A binder for this site has to solve a problem of mixed chemistry. The surface is made of helices and connecting loops, with arginines in one place, glutamates in another, and histidines, glutamines and a few nonpolar side chains among them. Covering the nonpolar groups means pushing water away from their polar neighbors, which then need new partners. The target is an ArsR-family transcriptional regulator from Gleimia, possibly a single domain of it, and the binder is an antibody Fv. All structures and binding effects here are computed rather than measured, and they may be mistaken.

The target sequence is: MSDYSIDEFTAVVDLFKALASRKRLEILRILFDSPKCVHEICELVEISQPLASQHLRVLRQAKIIALESRGRENIYSIADEHVRHLVIDAIEHMSE

The starting antibody is: VH: QVQLVQSGAEVKKPGSSVKVSCKASGYTFTEDDFHWVRQAPGQGLEWIGYIMPELGTTEYNQKFKDKATITADESTNTAYMELSSLRSEDTAVYYCARDVGGLYYWGQGTLVTVSS VL: DIQMTQSPSTLSASVGDRVTITCSASSSIFRLHWYQQKPGKAPKLLIYTTSKLASGVPARFSGSGSGTEFTLTISSLQPDDFATYYCHQDDSTSTTFGQGTKVEVK

Predicted structure:
């Protein structure tokens, strides 16, 4: 019958909504290099910790990044290699 | 160049309300957050709250939670702060500021005078 | 909420003096910002992230500290530096300013 359900397109739309932000793309770009704590993210993206935390929550809820508690720090890393390749391909394509 | 231009000075009676605007230019409005800070005559800076227009989220200093309402209009690149139930102690200069890892960009300030 | 206490509240100094302003937090924070404000003007960011100079800020300004204790230092006070200085923390959801330190002519 149908190869796709309405729920499948809903999930894809939600993924693109999570990626449709300059700040979230900037966060992802620095996480492509290595995992980082929230304070490193704040310095490199130049935002406050509360606002970085809200962006990180959006990316975590979309399962694009993962959080690991390591001692006194919360470490964020890329959790979805398909999304990594999608975002990298988009960045490279737009800079051709 | 980034600019934050606020609405003009207001003189209000106790019990009334006022809405201050902060128009942003020189960047994409929804990518940042906006803070409101007040300064009563001869006093220090006091944080009121912020809005993050992209996510539609706000946070308030507990002192102002029942006093201030912060909103944004993406179509006009404008943040707003409404103060209700004005009292004489609400007389102050109200600033908007843009957070870029510190409040680097500030509006010129809006004097709200509440005369009893 | 994290309370920020500045010391001193008022400081009388002469051009050429080394000026040190402290800011104490009620609990440990990762970073702190400093602002300068002159009468009738909006605050101006001087130091962000504890020790980094904002664009256009003279090198005589410096910041340091960690945990609960932070300092702003002016190595050789200039006439343009007579102003009020505020510290600011943004580690918590409810950000807070110190009460201010006025640096005035002795």
């Amino acid at each position: 019958m149908s190869d796709y359900s309405i729920d499948e397109f809903t999930a894809v739309v939600d993924l693109f909504k999570a990626l449709a932000s300059r700040k979230r793309l900037e966060i992802l770009r620095i996480l492509f290099d290595s995992p980082k704590c929230v304070h490193e993210i704040c310095e490199l993206v130049e935002i406050s910790q509360p606002l970085a935390s809200q962006h990180l929550r959006v990316l975590r809820q979309a399962k694009i990044i993962a959080l690991e508690s390591r001692g006194r720090e919360n470490i964020y890393s890329i959790a979805d290699e398909h999304v990594r390749h999608l975002v990298i391909d988009a960045i490279e394509h737009m800079s051709e | 160049q980034v600019q934050l231009v606020q609405s003009g000075a207001e003189v209000k009676k106790p019990g009334s309300s006022v809405k201050v605007s902060c128009k942003a230019s020189g960047y994409t409005f929804t990518e940042d957050d906006f803070h409101w800070v007040r300064q009563a005559p001869g006093q220090g800076l006091e944080w009121i709250g912020y809005i993050m227009p992209e996510l539609g989220t706000t946070e308030y200093n507990q002192k102002f939670k029942d006093k201030a309402t912060i909103t944004a209009d993406e179509s006009t690149n404008t943040a707003y702060m409404e103060l209700s139930s004005l009292r004489s102690e609400d007389t102050a200069v109200y600033y908007c500021a843009r957070d870029v890892g510190g409040l680097y960009y500030w509006g010129q300030g809006t004097l709200v005078t509440v005369s009893s | 909420d994290i309370q920020m206490t500045q010391s001193p509240s008022t400081l009388s100094a002469s051009v050429g003096d080394r000026v040190t302003i402290t800011c104490s937090a009620s609990s440990s924070i990762f970073r702190l910002h400093w602002y300068q404000q002159k009468p009738g003007k909006a605050p101006k960011l001087l130091i962000y992230t504890t020790s980094k100079l904002a664009s256009g800020v003279p090198a005589r300004f410096s910041g340091s500290g960690s945990g609960t204790e932070f300092t702003l230092t002016i190595s050789s006070l200039q006439p343009d530096d007579f102003a009020t200085y505020y510290c600011h923390q943004d580690d918590s959801t409810s950000t807070t300013f110190g009460q201010g330190t006025k640096v005035e002519v002795k």

Antibody residues carry H: for the heavy chain or L: for the light chain and are numbered sequentially along each, while target residues have no prefix. In the starting model, CDR-H1 meets Arg22, Lys23 and Leu51, and CDR-H2 reaches Ser21, Arg24, Leu51 and Gln54. CDR-H3 and the light chain face the stretch from His39 to Ser48. Each step makes one mutation in the incumbent, the best design so far, and is judged against it.

Step 1 is L:D90S, and it is expected to hurt. In the incumbent, L:Asp90 of CDR-L3 rests against Ser48. Serine is shorter and uncharged, and with it the complex can no longer be modelled with confidence. There are thus no new contacts to inspect, and it is unclear whether size or charge matters more. The aspartate stays.

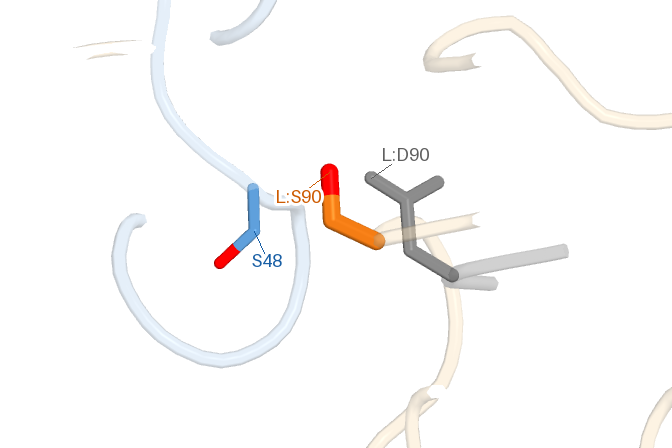
L:D90S beside target Ser48, with the old side chain in gray, the new one in orange and the target's residues in blue. Only one of the repeated predictions is pictured each time, with dashes for its possible hydrogen bonds; the text counts only contacts that most of the models share.

With L:F30S in step 2, computed binding goes down. L:Phe30 of CDR-L1 lies against His39, and the serine variant yields no reliable binding arrangement. A phenyl ring offers a histidine a broad, flat surface, which a small hydroxyl side chain probably cannot replace.

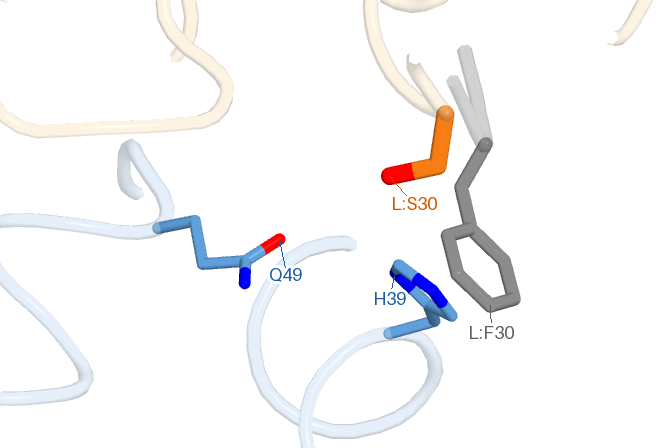
L:F30S with target His39 and Gln49.

Step 3, L:F30P, is inferior by the score. The same ring contact with His39 is given up, and again the antibody cannot be placed with confidence. Proline is nonpolar, but its ring folds back onto the backbone and restricts the loop. Together with the serine result, this suggests that the position needs reach and surface area, so phenylalanine remains.

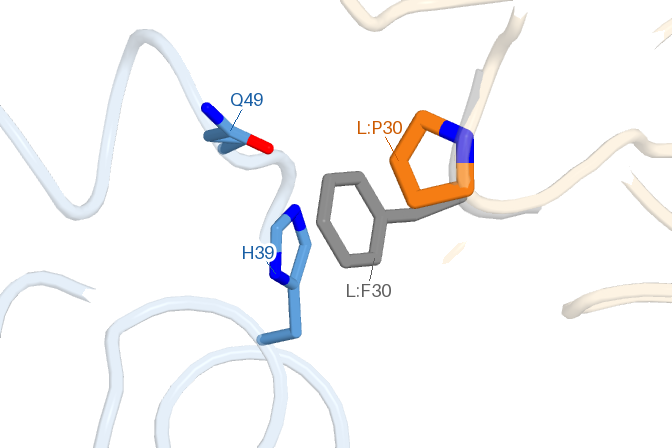
L:F30P, laid onto the earlier design's pose, with target His39 and Gln49.

H:D33V, in step 4, leaves computed binding about the same. H:Asp33 of CDR-H1 contacts Leu51, whereas valine touches both Leu51 and Gln54. A nonpolar side chain looks a natural partner for leucine, but the whole antibody shifts. The backbone of H:Glu31 gains a hydrogen bond to His55, H:His35 meets Pro50, and L:Lys52 pairs with Glu46. Meanwhile H:Met52 leaves Leu51, H:Leu55 leaves Gln54, and H:Glu54 loses its hydrogen bond to Ser21. Gains and losses seem to cancel, and the incumbent stands.

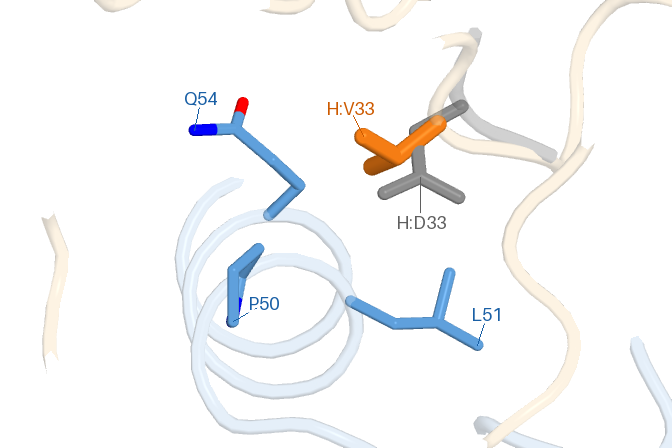
H:D33V with target Pro50, Leu51 and Gln54, the old binder laid onto the new pose.

In step 5, H:E54T is expected to reduce affinity. H:Glu54 of CDR-H2 sits against Ser21, hydrogen-bonds to it and forms a salt bridge with Arg24. Threonine can hydrogen-bond too, but it has neither the length nor the negative charge. No trustworthy model of the complex emerges, plausibly because one side chain was serving two polar partners. The glutamate is kept.

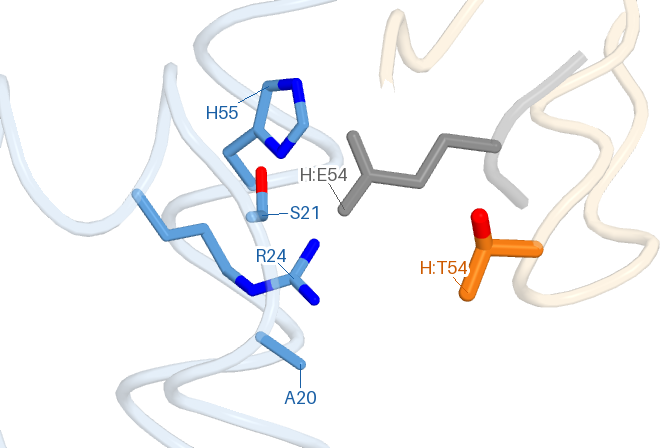
H:E54T among target Ala20, Ser21, Arg24 and His55.

Step 6 brings L:S92T, which is expected to make no real difference. L:Ser92 of CDR-L3 only grazes Pro50, and threonine does likewise. The added methyl group finds nothing new to touch, and the incumbent is unchanged.

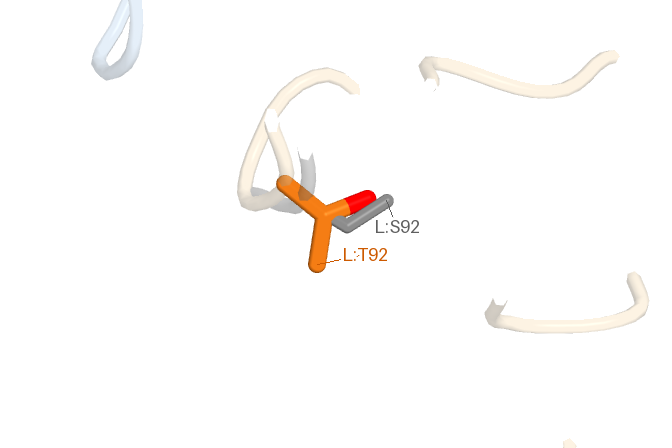
L:S92T, with no target residue close enough to be drawn.

Step 7 brings L:S92E, which is expected to enhance affinity. Where serine merely brushed Pro50, glutamate lies along Gln49 and hydrogen-bonds to Ser53. The likely lesson is reach: serine and threonine stop short, while two methylene groups carry a carboxylate out to a hydroxyl partner. This design becomes the incumbent.

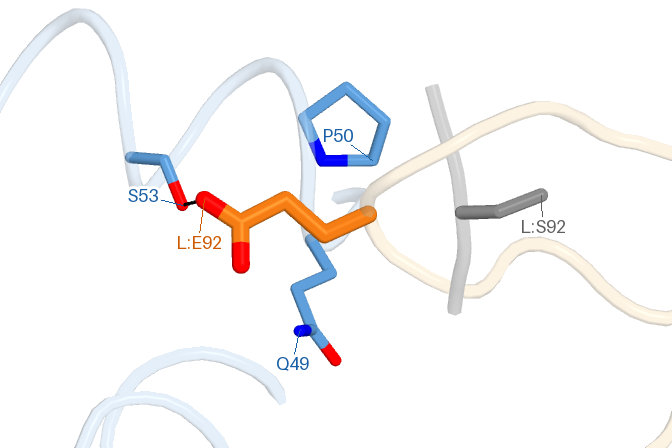
L:S92E with target Gln49, Pro50 and Ser53.

For H:V100G in step 8, computed binding goes up. H:Val100 of CDR-H3 makes only glancing contact with Glu46, and glycine is similarly marginal beside Glu46 and Ile47, so the informative changes lie elsewhere. H:Asp99 gains a hydrogen bond to the backbone of Ser48, H:Tyr50 meets Leu51, and H:Met52 trades Pro50 for His55. In exchange, H:Asp32 loses its salt bridge with Lys23 and H:Asp33 its hydrogen bond to Ser48. Removing a branched side chain may free the loop to seat its neighbors better. The glycine is carried forward alongside L:Glu92.

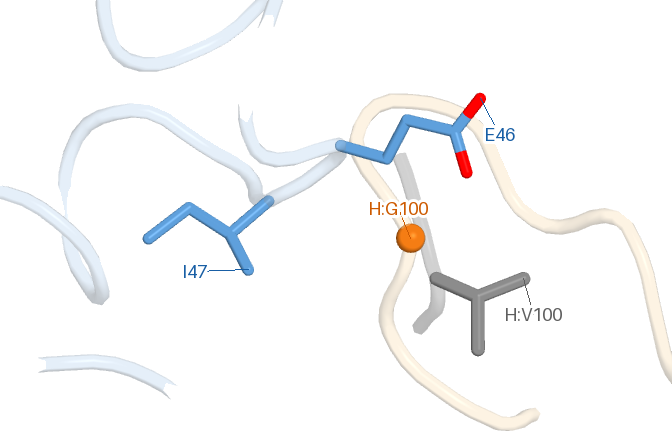
H:V100G next to target Glu46 and Ile47.

Step 9, H:D32Y, is expected to hurt. H:Asp32 of CDR-H1 by now has no steady partner, while tyrosine hydrogen-bonds to Lys23 and presses against Lys23 and Ile47. Locally that looks attractive, but the bond from H:Asp99 to the Ser48 backbone disappears, as do the contacts of H:Tyr50 with Leu51 and of H:Glu54 against Ser21. The large ring apparently makes its own contacts at the expense of others, and it is not adopted.

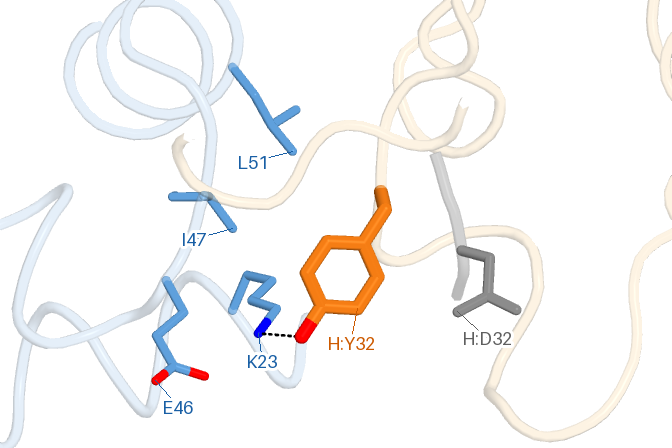
H:D32Y with target Lys23, Glu46, Ile47 and Leu51.

With H:E31D in step 10, computed binding goes down sharply. H:Glu31 of CDR-H1 lies against Arg22 and hydrogen-bonds to its backbone, and aspartate keeps the contact but loses the bond. H:Leu55 also comes away from Gln54 and His55, while H:Gly101 gains a backbone hydrogen bond with Glu46. Since the charge is unchanged, the missing methylene is the probable cause. Even a conservative mutation can be costly when a hydrogen bond depends on length, and glutamate stays.

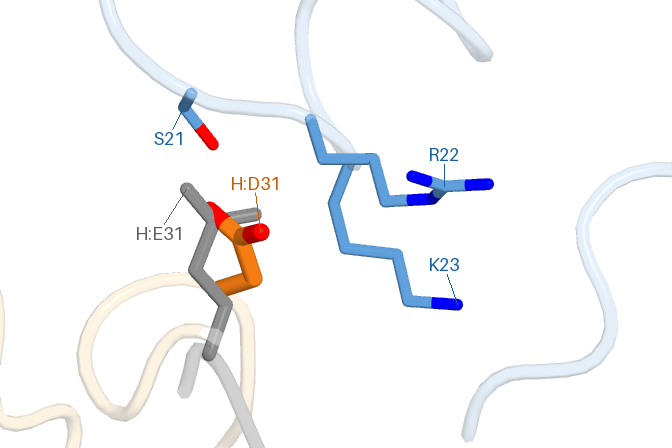
H:E31D beside target Ser21, Arg22 and Lys23.

L:F30Y, in step 11, is about level by the score. Tyrosine rests on His39 just as phenylalanine does, and its hydroxyl adds no new contact. Set against serine and proline, this supports the idea that the aromatic ring is what counts. The incumbent keeps its phenylalanine.

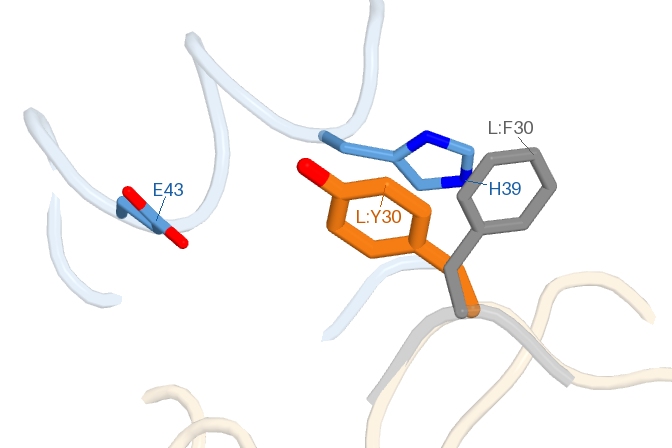
L:F30Y with target His39 and Glu43.

In step 12, H:T57A is expected to reduce affinity. Both threonine and alanine at this CDR-H2 position only skim Gln54. Nearby, H:Leu55 moves from His55 to Val58, and in CDR-H3, H:Gly101 gains a backbone hydrogen bond with Glu46. These contacts do not clearly explain the decline, though threonine may help hold the loop's shape. It is retained.

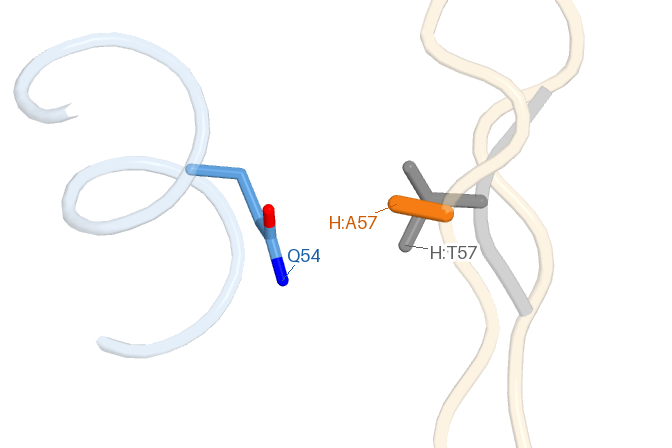
H:T57A near target Gln54.

Step 13, H:G101L, is expected to help. H:Gly101 of CDR-H3 hovers at the edge of Glu46, Ile47 and Ser48, whereas leucine settles against Cys42, Glu43 and Glu46. Cysteine and the methylene groups of glutamate can offer a nonpolar surface even in an acidic patch, and leucine probably covers what glycine left open. Elsewhere, H:Glu31 gains a salt bridge with Arg22, H:Leu55 reaches Val58, and L:Arg31 hydrogen-bonds to the backbone of His39. H:Asp99 packs less closely with Ser48, and L:Asp90 loses a backbone hydrogen bond with Gln49. The leucine joins H:Gly100 and L:Glu92 in the new incumbent.

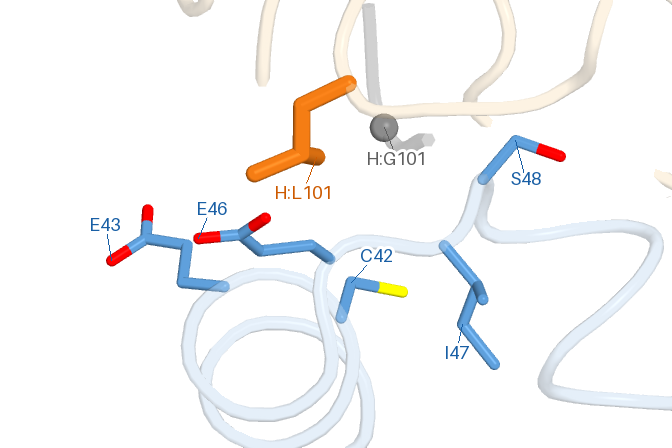
H:G101L among target Cys42, Glu43, Glu46, Ile47 and Ser48.

L:D90P, in step 14, is far inferior by the score. L:Asp90 now only brushes Ser48, Gln49 and Pro50, and proline keeps just the slight touch on Pro50. The larger changes are in the heavy chain: H:Phe29 leaves Arg22, H:Glu31 loses its bond to the Arg22 backbone, and H:Tyr50 leaves Leu51. New hydrogen bonds from H:Asp33 and H:Gly100 to Ser48, and contact between H:Met52 and Pro50, evidently do not compensate. As serine also did poorly here, aspartate may support the shape of CDR-L3 in a way neither replacement can, and it stays.

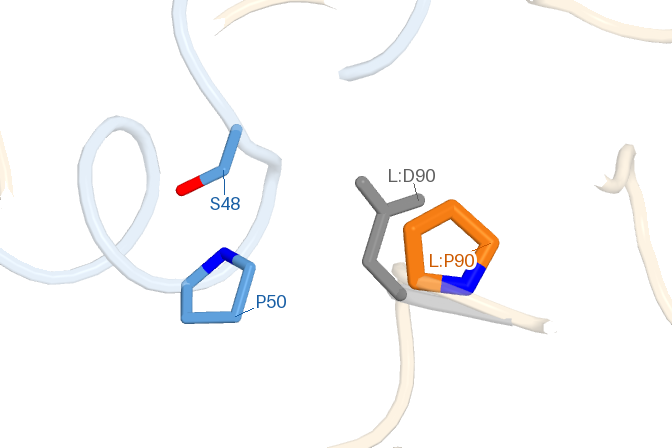
L:D90P with target Ser48 and Pro50.

Step 15, H:L55F, is expected to reduce affinity greatly. H:Leu55 of CDR-H2 lies on Gln54 and Val58, while phenylalanine gives up Val58 and spreads over Leu51, Gln54 and His55. As in step 14, hydrogen bonds to Ser48 appear and H:Met52 meets Pro50, but H:Phe29 and the H:Glu31 hydrogen bond release Arg22. H:Asp33 also loses Leu51. The ring may be too bulky to fit along this helix without displacing CDR-H1, so leucine remains.

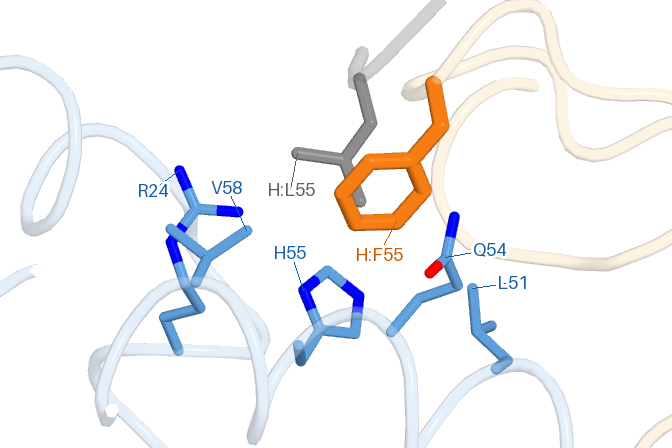
H:L55F with target Arg24, Leu51, Gln54, His55 and Val58.

With H:M52I in step 16, computed binding goes down steeply. H:Met52 of CDR-H2 spans Leu51, Gln54 and His55, but isoleucine reaches only the first two. H:Phe29 again parts from Arg22, the H:Glu31 bond to its backbone breaks, and H:Tyr50 loses Leu51. H:Gly100 gains a backbone bond with Ser48, and L:Arg31 touches Cys42. Methionine is long and flexible, and a shorter side chain branched near the backbone probably cannot follow the same surface. Methionine is kept.

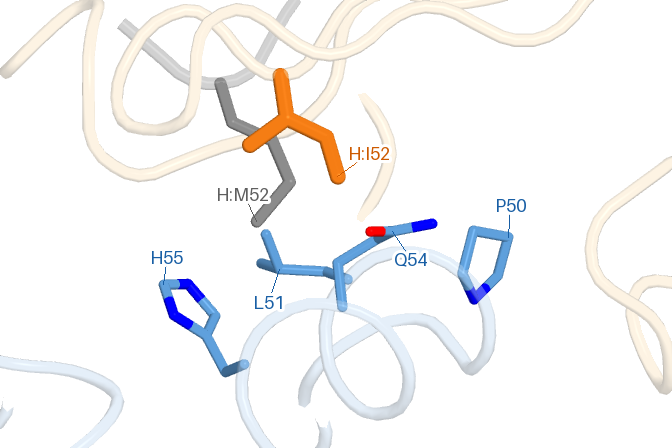
H:M52I with target Pro50, Leu51, Gln54 and His55.

Step 17 is L:F30Y, now in the presence of H:Leu101, and computed binding holds roughly steady. Either ring lies against His39, so the hydroxyl again seems neither useful nor harmful. The incumbent stands.

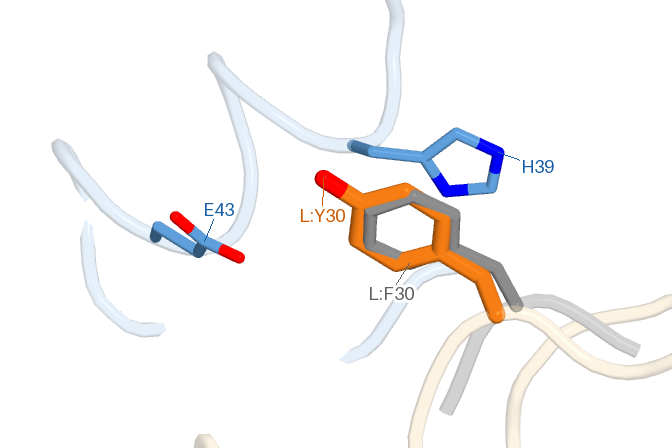
L:F30Y beside target His39 and Glu43.

The best design overall is the incumbent from step 13, carrying L:S92E/H:V100G/H:G101L. It is far superior to the start by the score, and its interface is modelled with confidence.

Its sequence is: VH: QVQLVQSGAEVKKPGSSVKVSCKASGYTFTEDDFHWVRQAPGQGLEWIGYIMPELGTTEYNQKFKDKATITADESTNTAYMELSSLRSEDTAVYYCARDGLGLYYWGQGTLVTVSS VL: DIQMTQSPSTLSASVGDRVTITCSASSSIFRLHWYQQKPGKAPKLLIYTTSKLASGVPARFSGSGSGTEFTLTISSLQPDDFATYYCHQDDETSTTFGQGTKVEVK

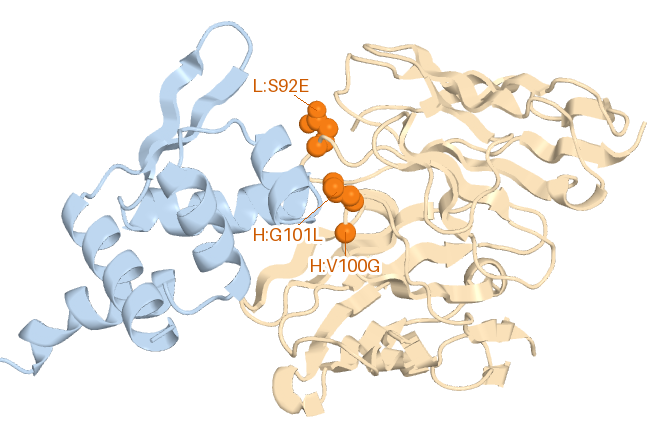
The whole final complex, with the target in pale blue, the binder in pale orange and the side chains that differ from the start as orange spheres.

The predictions favor a binder that meets the target's basic patch with long acidic side chains: H:Glu31 for Arg22, accompanied by H:Phe29, and H:Glu54 for Ser21 and Arg24. Along the helix bearing Leu51, Gln54, His55 and Val58, they favor flexible H:Met52 and aliphatic H:Leu55, with H:Tyr50 and H:Thr57 alongside. In CDR-H3, H:Asp99 hydrogen-bonds to Ser48, and the preferred pattern is glycine at H:100 followed by leucine at H:101, facing Cys42, Glu43 and Glu46. His39 calls for an aromatic ring at L:30, either phenylalanine or tyrosine. CDR-L3 does best with aspartate at L:90 and glutamate at L:92, although the latter's contacts with Gln49 and Ser53 are not among the firm ones in the final model.

The predictions argue against shortening the heavy-chain glutamates, putting large rings at H:32 or H:55, placing isoleucine at H:52, trimming H:57 to alanine, and using serine or proline at L:30 or L:90. Above all, they favor preserving the hydrogen bond from H:Glu31 to the Arg22 backbone, which is missing from every variant whose computed binding falls steeply.